Engineer: The target is a peptidylprolyl isomerase from Pentapetalae: MGTPEKIEAAGKKKEDGNALFKAGKYARAAKRYEKAVKYIEYDSSFGEEEKKQAKALKVACNLNDAACKLKLKEYKQAEKLCTKVLELESRNVKALYRRAQAYIQLADLDLAEFDI

The starting antibody Fv, numbered sequentially along each chain, is: VH: EVQLVESGGGLVQPGGSLRLSCAASGFTGELLGVHWVRQAPGKGLEWVAVVFLQNGSTNYADSVKGRFTISADTSKNTAYLQMNSLRAEDTAVYYCSRLVISGRRLRDYWGQGTLVTVSS VL: DIQMTQSPSSLSASVGDRVTITCRASQDIDNNLAWYQQKPGKAPKLLIYSADKLQSGVPSRFSGSRSGTDFTLTISSLQPEDFATYYCQQNDIENLRATFGQGTKVEIK

In silico complex, binder last:
Amino acid sequence: MGTPEKIEAAGKKKEDGNALFKAGKYARAAKRYEKAVKYIEYDSSFGEEEKKQAKALKVACNLNDAACKLKLKEYKQAEKLCTKVLELESRNVKALYRRAQAYIQLADLDLAEFDI
Amino acid sequence: EVQLVESGGGLVQPGGSLRLSCAASGFTGELLGVHWVRQAPGKGLEWVAVVFLQNGSTNYADSVKGRFTISADTSKNTAYLQMNSLRAEDTAVYYCSRLVISGRRLRDYWGQGTLVTVSS
Amino acid sequence: DIQMTQSPSSLSASVGDRVTITCRASQDIDNNLAWYQQKPGKAPKLLIYSADKLQSGVPSRFSGSRSGTDFTLTISSLQPEDFATYYCQQNDIENLRATFGQGTKVEIK
Repeated sequence: MGTPEKIEAAGKKKEDGNALFKAGKYARAAKRYEKAVKYIEYDSSFGEEEKKQAKALKVACNLNDAACKLKLKEYKQAEKLCTKVLELESRNVKALYRRAQAYIQLADLDLAEFDI
Repeated sequence: EVQLVESGGGLVQPGGSLRLSCAASGFTGELLGVHWVRQAPGKGLEWVAVVFLQNGSTNYADSVKGRFTISADTSKNTAYLQMNSLRAEDTAVYYCSRLVISGRRLRDYWGQGTLVTVSS
Repeated sequence: DIQMTQSPSSLSASVGDRVTITCRASQDIDNNLAWYQQKPGKAPKLLIYSADKLQSGVPSRFSGSRSGTDFTLTISSLQPEDFATYYCQQNDIENLRATFGQGTKVEIK
């Protein structure tokens, strides 16, 4: 599969994930976003415009996957996905916000454990 | 000591301009945004504008869009609200607020407010 | 824009009463709702964030709940220091916007 086909496939999987997310099927949506990223995860051979497109898709898919993880109460994974986005775009406000939501939930779990 | 201090309020004629400042000190943690919120005498709270210092993104309430501009100077840890074409309905106490994640907890900080009076 | 419809606009209650205040969002806002208390001449104070999470230092008689787009602030046993005006706020960081309800004034009989 060539580079243009990989980027197109990632875009189509992202749209599949978006439709599942709107339908409230968050576990299935997450799998689509993760598959989208798989198509473009190795981009060292991409041209400069293709690297920009892949980066934008990675950011969008990882943000949307993090939203799925928050809905599924998988807060450790949501934090990891947001951190991946921040490695690509250090000033991404959606990633900062969603990571903060995950941190809040993880802190509640830690406090409950210490109270025992 | 954590502080938020608004300044720049005063009396101004309709059509005039004012620049409000919101100076912050003593903050630690991850800033989620700097907001301006106003309250007309005897009325409720109205959100006015936001700036995110991370990427400079801004937004405005429809009632002030085109007339007000929010900005920030990160080197001075200060946000500004430039208010142009002021109207009588802009008369209010103006608060700045900051939402922060510190120690994995949400922290909410408000200044004491600065009064803006728009009157002939 | 998301509208927040808060009710009642005012109420009077006695010390010890259970008080409830509601906000309805015009669309799904998930749990992105906060409750604020404001006393005369003071800046607002955060009570509840994320619909049902109690802010540090806030008495446990305050609680928040959600049912769909309907949100409730409850004071289980009203105290004299609870006379204030209460606001709900939707904070939509992803759309760079916030919206307050119009407020509920709680007066002690």

Analyst: All structures and binding outcomes here are model predictions rather than measurements.

Engineer: Would you expect VH R107→T to loosen the antibody's hold on the target?

Analyst: No, the predicted hold is about the same. Neither arginine nor threonine at this CDR-H3 position touches the target steadily, which probably explains the indifference. VH Q54 picks up the target's V93, but the parent sequence stays.

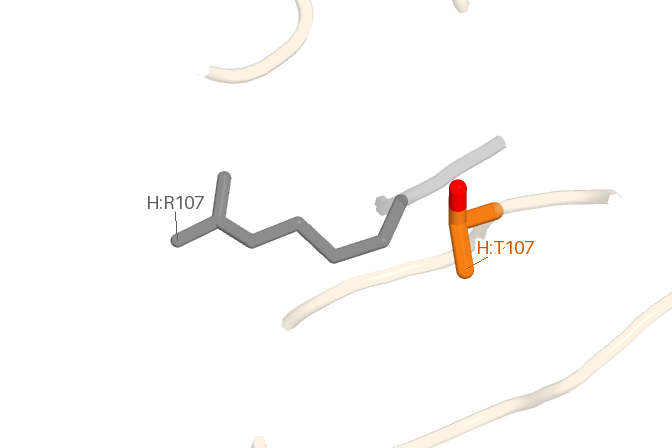
VH R107→T, with no target residue near enough to draw; close-ups show old side chains in gray, new ones in orange and target residues in blue. Dashes in these pictures mark polar contacts in a single prediction; only those that persist from model to model count as bonds in the text.

Engineer: Which way does affinity shift with VH Q54→W and VL Y49→R?

Analyst: Downward, by prediction. In the parent sequence, VH Q54 in CDR-H2 hydrogen-bonds through its backbone to the target's R91 and lies against R91 and L96. Framework residue VL Y49 rests on the target's I104. The mutant cannot be placed reliably, so bulk near R91 or charge beside greasy I104 are only possible explanations.

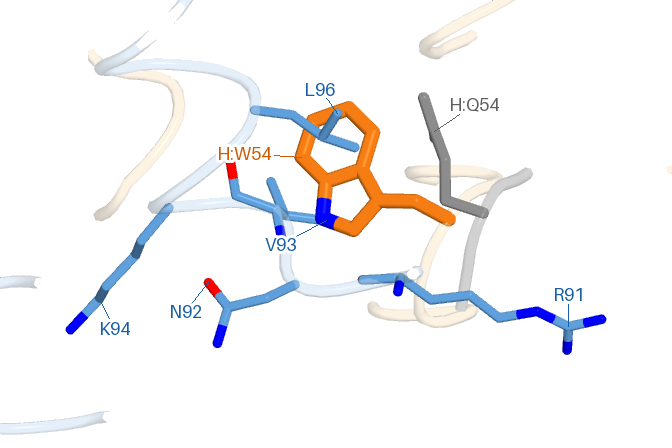
VH Q54→W, overlaid on the parent pose, near target R91, V93 and L96.

Engineer: Is the mutant with VH E30→D and VH N55→V a weaker or stronger partner?

Analyst: Weaker, the model suggests. VH E30 in CDR-H1 touches the target's L96 and forms a salt bridge with R99, while VH N55 in CDR-H2 hydrogen-bonds to the backbone of target R91. Aspartate has less reach, and valine's side chain cannot hydrogen-bond. Either could matter, but the mutant's pose is too uncertain to say.

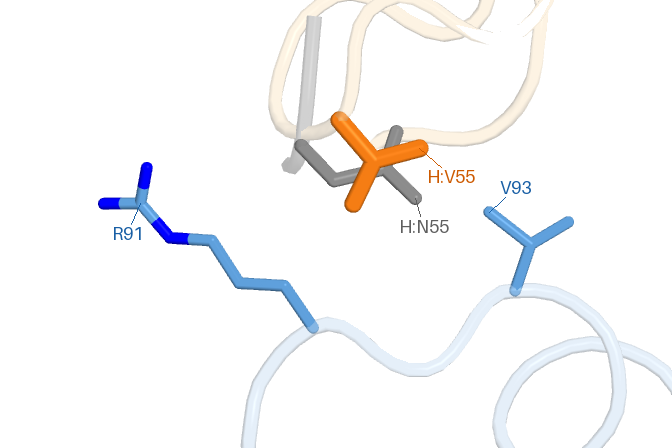
VH N55→V beside target R91 and V93.

Engineer: Would VH L31→Q with VL N91→F loosen the hold?

Analyst: No, it is predicted to tighten greatly, and this becomes the parent sequence. VL N91 in CDR-L3 only grazes the target's Y97, whereas phenylalanine packs against it. VH N55 also gains contact with target V93. VH position 31 makes no lasting contact either way. Pairing two aromatic rings is a plausible cause, though neither mutation appears alone.

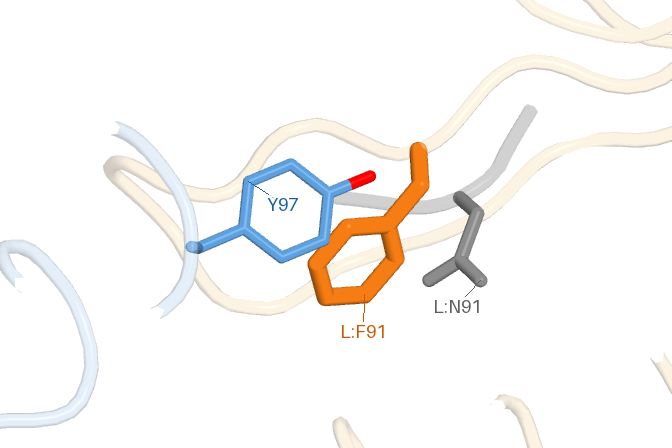
VL N91→F beside target Y97.

Engineer: Predict the direction for VH N55→T with VL F91→L.

Analyst: Affinity likely drops sharply. The parent sequence has VH N55 against the target's V93 and VL F91 against Y97, and the mutant has no dependable pose. Leucine gives up the flat ring, and threonine branches close to the backbone, so either may fit poorly.

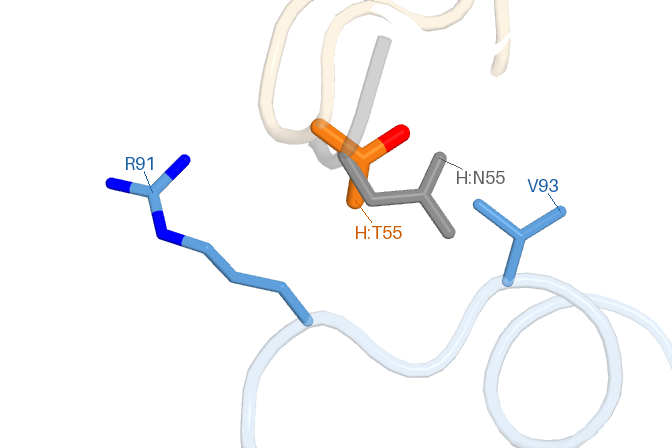
VH N55→T, overlaid on the parent pose, near target R91 and V93.

Engineer: Does VH F52→P make a weaker or stronger partner?

Analyst: A far weaker one, as modelled. Both residues touch the target's V93, but VH N55 loses its own contact there, and a salt bridge gained between VH E30 and target R99 does not compensate. Proline is smaller and constrains the backbone, so it may distort CDR-H2.

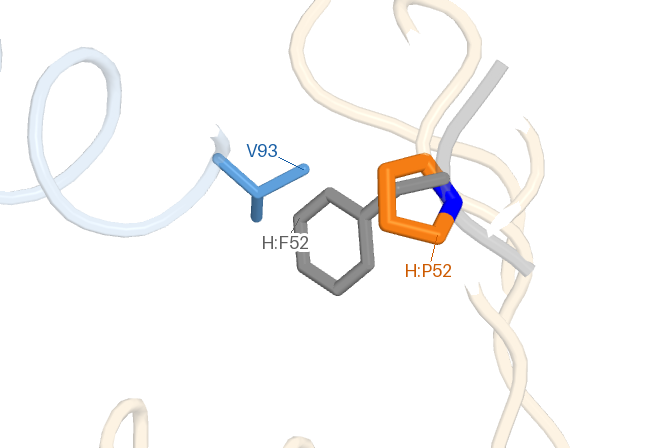
VH F52→P beside target V93.

Engineer: Would you expect a looser hold from VH L32→I with VH L53→A?

Analyst: Yes, the computed hold loosens. VH position 32 in CDR-H1 trades the target's Y97 for L96. VH L53 only brushes target R91, while alanine makes a backbone hydrogen bond to it. Losing the Y97 contact may outweigh that bond, though the two effects cannot be separated.

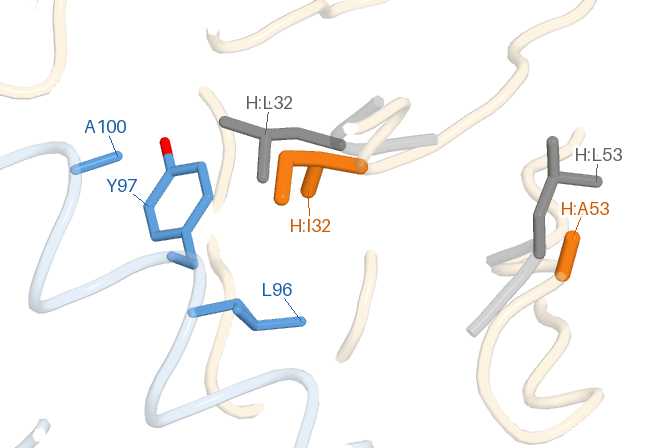
VH L32→I and VH L53→A, with target L96, Y97 and A100.

Engineer: Where does VH T58→K move affinity?

Analyst: Upward in the prediction, and the mutation is carried forward. Neither residue at this CDR-H2 position contacts the target consistently. Nearby, however, VH F52 gains the target's Y97 and VH N55 recovers its hydrogen bond to the R91 backbone. The benefit may come indirectly, from how the loop sits.

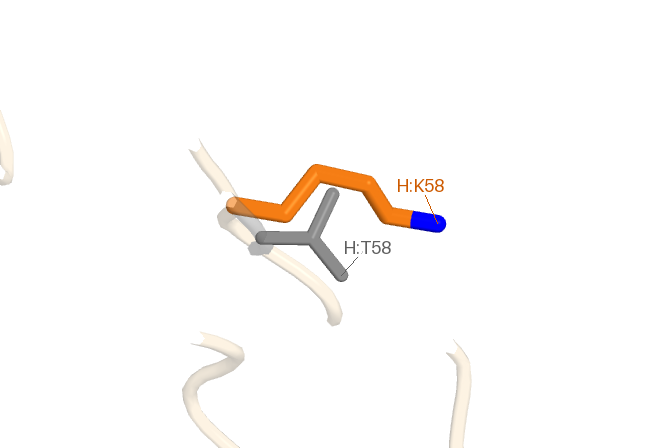
VH T58→K, with no target residue near enough to draw.

Engineer: Is the mutant with VH L32→M and VL D28→S weaker or stronger?

Analyst: Weaker, according to the model. Methionine keeps leucine's contacts with the target's L96 and Y97. VL D28 in CDR-L1 hydrogen-bonds to target Y26 and pairs with K71, but serine hardly reaches K71. VL D30 takes up a salt bridge there, while VH I101 loses target I104. The missing aspartate is a reasonable suspect, though not a proven one.

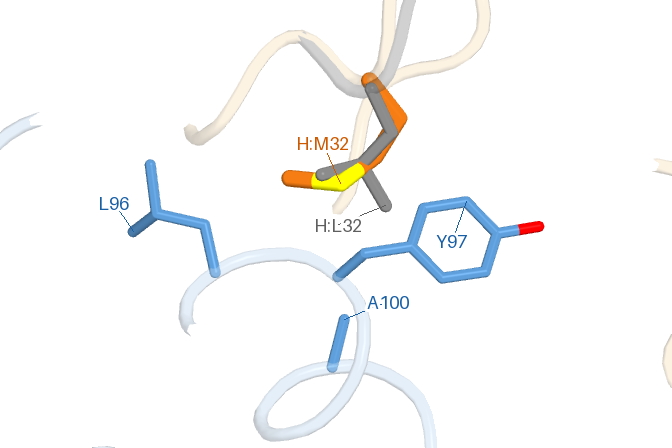
VH L32→M near target L96, Y97 and A100.

Engineer: Would VH L99→D with VL D30→F loosen the hold?

Analyst: Yes, it is expected to loosen. VH L99 in CDR-H3 skims the target's Y97, and aspartate makes no stable contact. VL position 30 moves from target K71 to L70. VH L32 and VH F52 both lose Y97, and VH I101 loses target I104. Adding charge near that nonpolar surface could be costly, as could removing an acid beside K71.

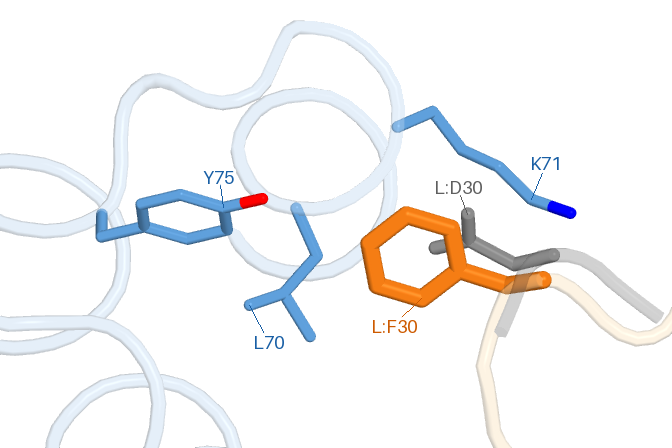
VL D30→F near target L70, K71 and Y75.

Engineer: Predict how VH I101→F shifts affinity.

Analyst: It likely rises, and this mutant becomes the parent sequence. Isoleucine in CDR-H3 sits on the target's A100 and I104. Phenylalanine keeps both and adds Y103. Alanine's small side chain probably leaves room for a ring to cover more of this hydrophobic helix face.

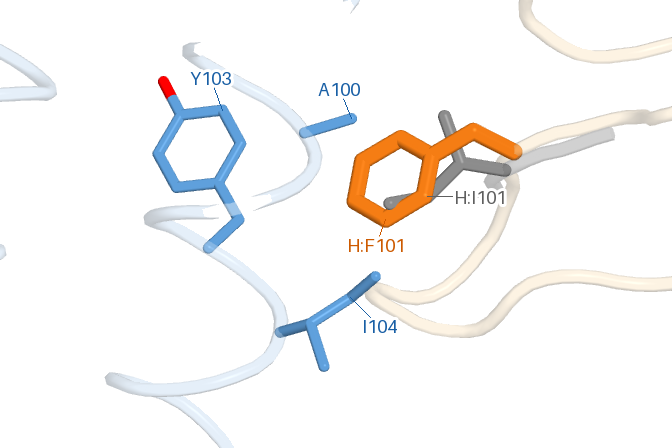
VH I101→F beside target A100, Y103 and I104.

Engineer: Is VH N55→H a weaker or stronger partner?

Analyst: Much weaker, by prediction. Histidine keeps the bond to the target's R91 backbone and the V93 contact, and also presses on R91. But VH Q54 loses target V93 and L96, and VH L32 exchanges L96 for A100, while VH E30 gains a salt bridge to R99. The ring may displace its neighbours. With the valine and threonine mutants, this suggests that shape matters here, beyond hydrogen bonding.

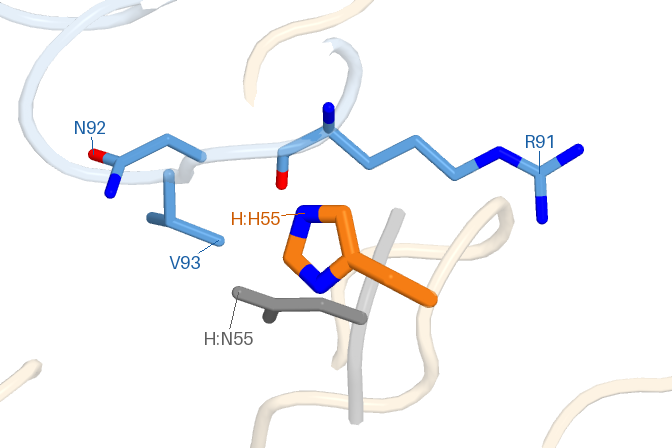
VH N55→H near target R91, N92 and V93.

Engineer: Would you expect VL N31→F with VL I93→Q to loosen the hold?

Analyst: Yes, the modelled hold loosens greatly. VL N31 just reaches the target's Q105, and phenylalanine finds no regular partner. VL I93 in CDR-L3 lies against target K94 and Y97; glutamine keeps Y97 and hydrogen-bonds to Q101, but gives up K94. VH F52 also loses Y97, VH Q54 loses target V93, and VL D28 loses its bond to Y26. One new polar bond apparently cannot offset all that.

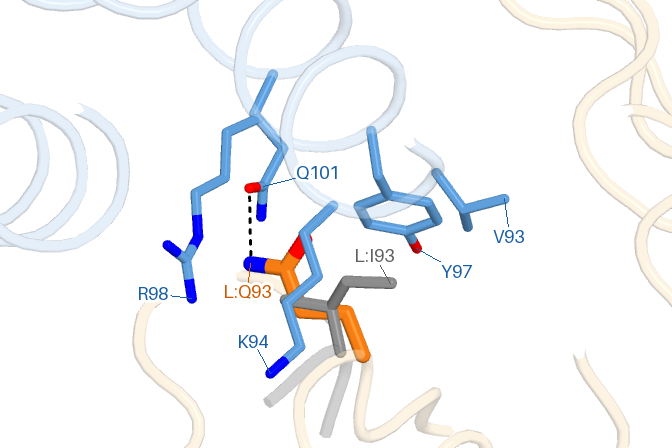
VL I93→Q among target K94, Y97, R98 and Q101.

Engineer: Which way does affinity go with VH L106→M and VL E94→Y?

Analyst: It likely falls. Both leucine and methionine at VH 106 touch the target's I104. Tyrosine keeps VL E94's backbone hydrogen bond to target K94 but forfeits the salt bridges to K94 and R98. VH L99 gains target Y97 as VH F52 loses it. The lost charge pairing is the likelier cause, though it is not isolated.

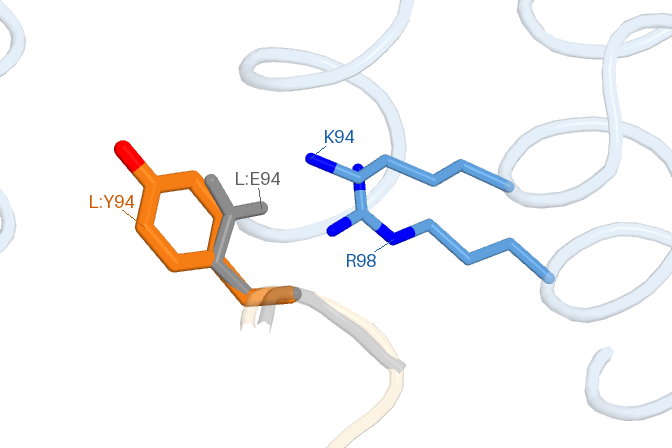
VL E94→Y beside target K94 and R98.

Engineer: Which design is best overall?

Analyst: The one with VH L31→Q, VH T58→K, VH I101→F and VL N91→F, predicted to bind far better than the start: VH: EVQLVESGGGLVQPGGSLRLSCAASGFTGEQLGVHWVRQAPGKGLEWVAVVFLQNGSKNYADSVKGRFTISADTSKNTAYLQMNSLRAEDTAVYYCSRLVFSGRRLRDYWGQGTLVTVSS VL: DIQMTQSPSSLSASVGDRVTITCRASQDIDNNLAWYQQKPGKAPKLLIYSADKLQSGVPSRFSGSRSGTDFTLTISSLQPEDFATYYCQQFDIENLRATFGQGTKVEIK

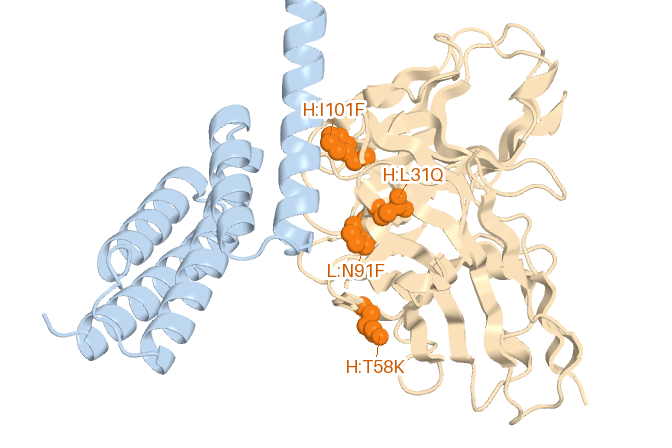
The final complex, with the target in pale blue, the antibody in pale orange and side chains changed from the start as orange spheres.

Engineer: What does this target want from a binder?

Analyst: The predictions favor hydrophobic cover over its helical surface. VL F91, VL I93, VH F52 and VH L32 surround the target's Y97, while VH F101 spans A100, Y103 and I104, joined at I104 by VH L106 and VL Y49. At the edges, they favor VH Q54 and N55 hydrogen-bonding to target R91, and complementary charges: VL D28 for K71, VL E94 for K94 and R98, and VL K53 for D108. VH K58 appears to help indirectly.

They disfavor proline at VH 52 and histidine at VH 55. Less certainly, since those mutations come in pairs, they argue against removing the edge acids or putting polar or charged side chains in place of those near the target's Y97 and I104.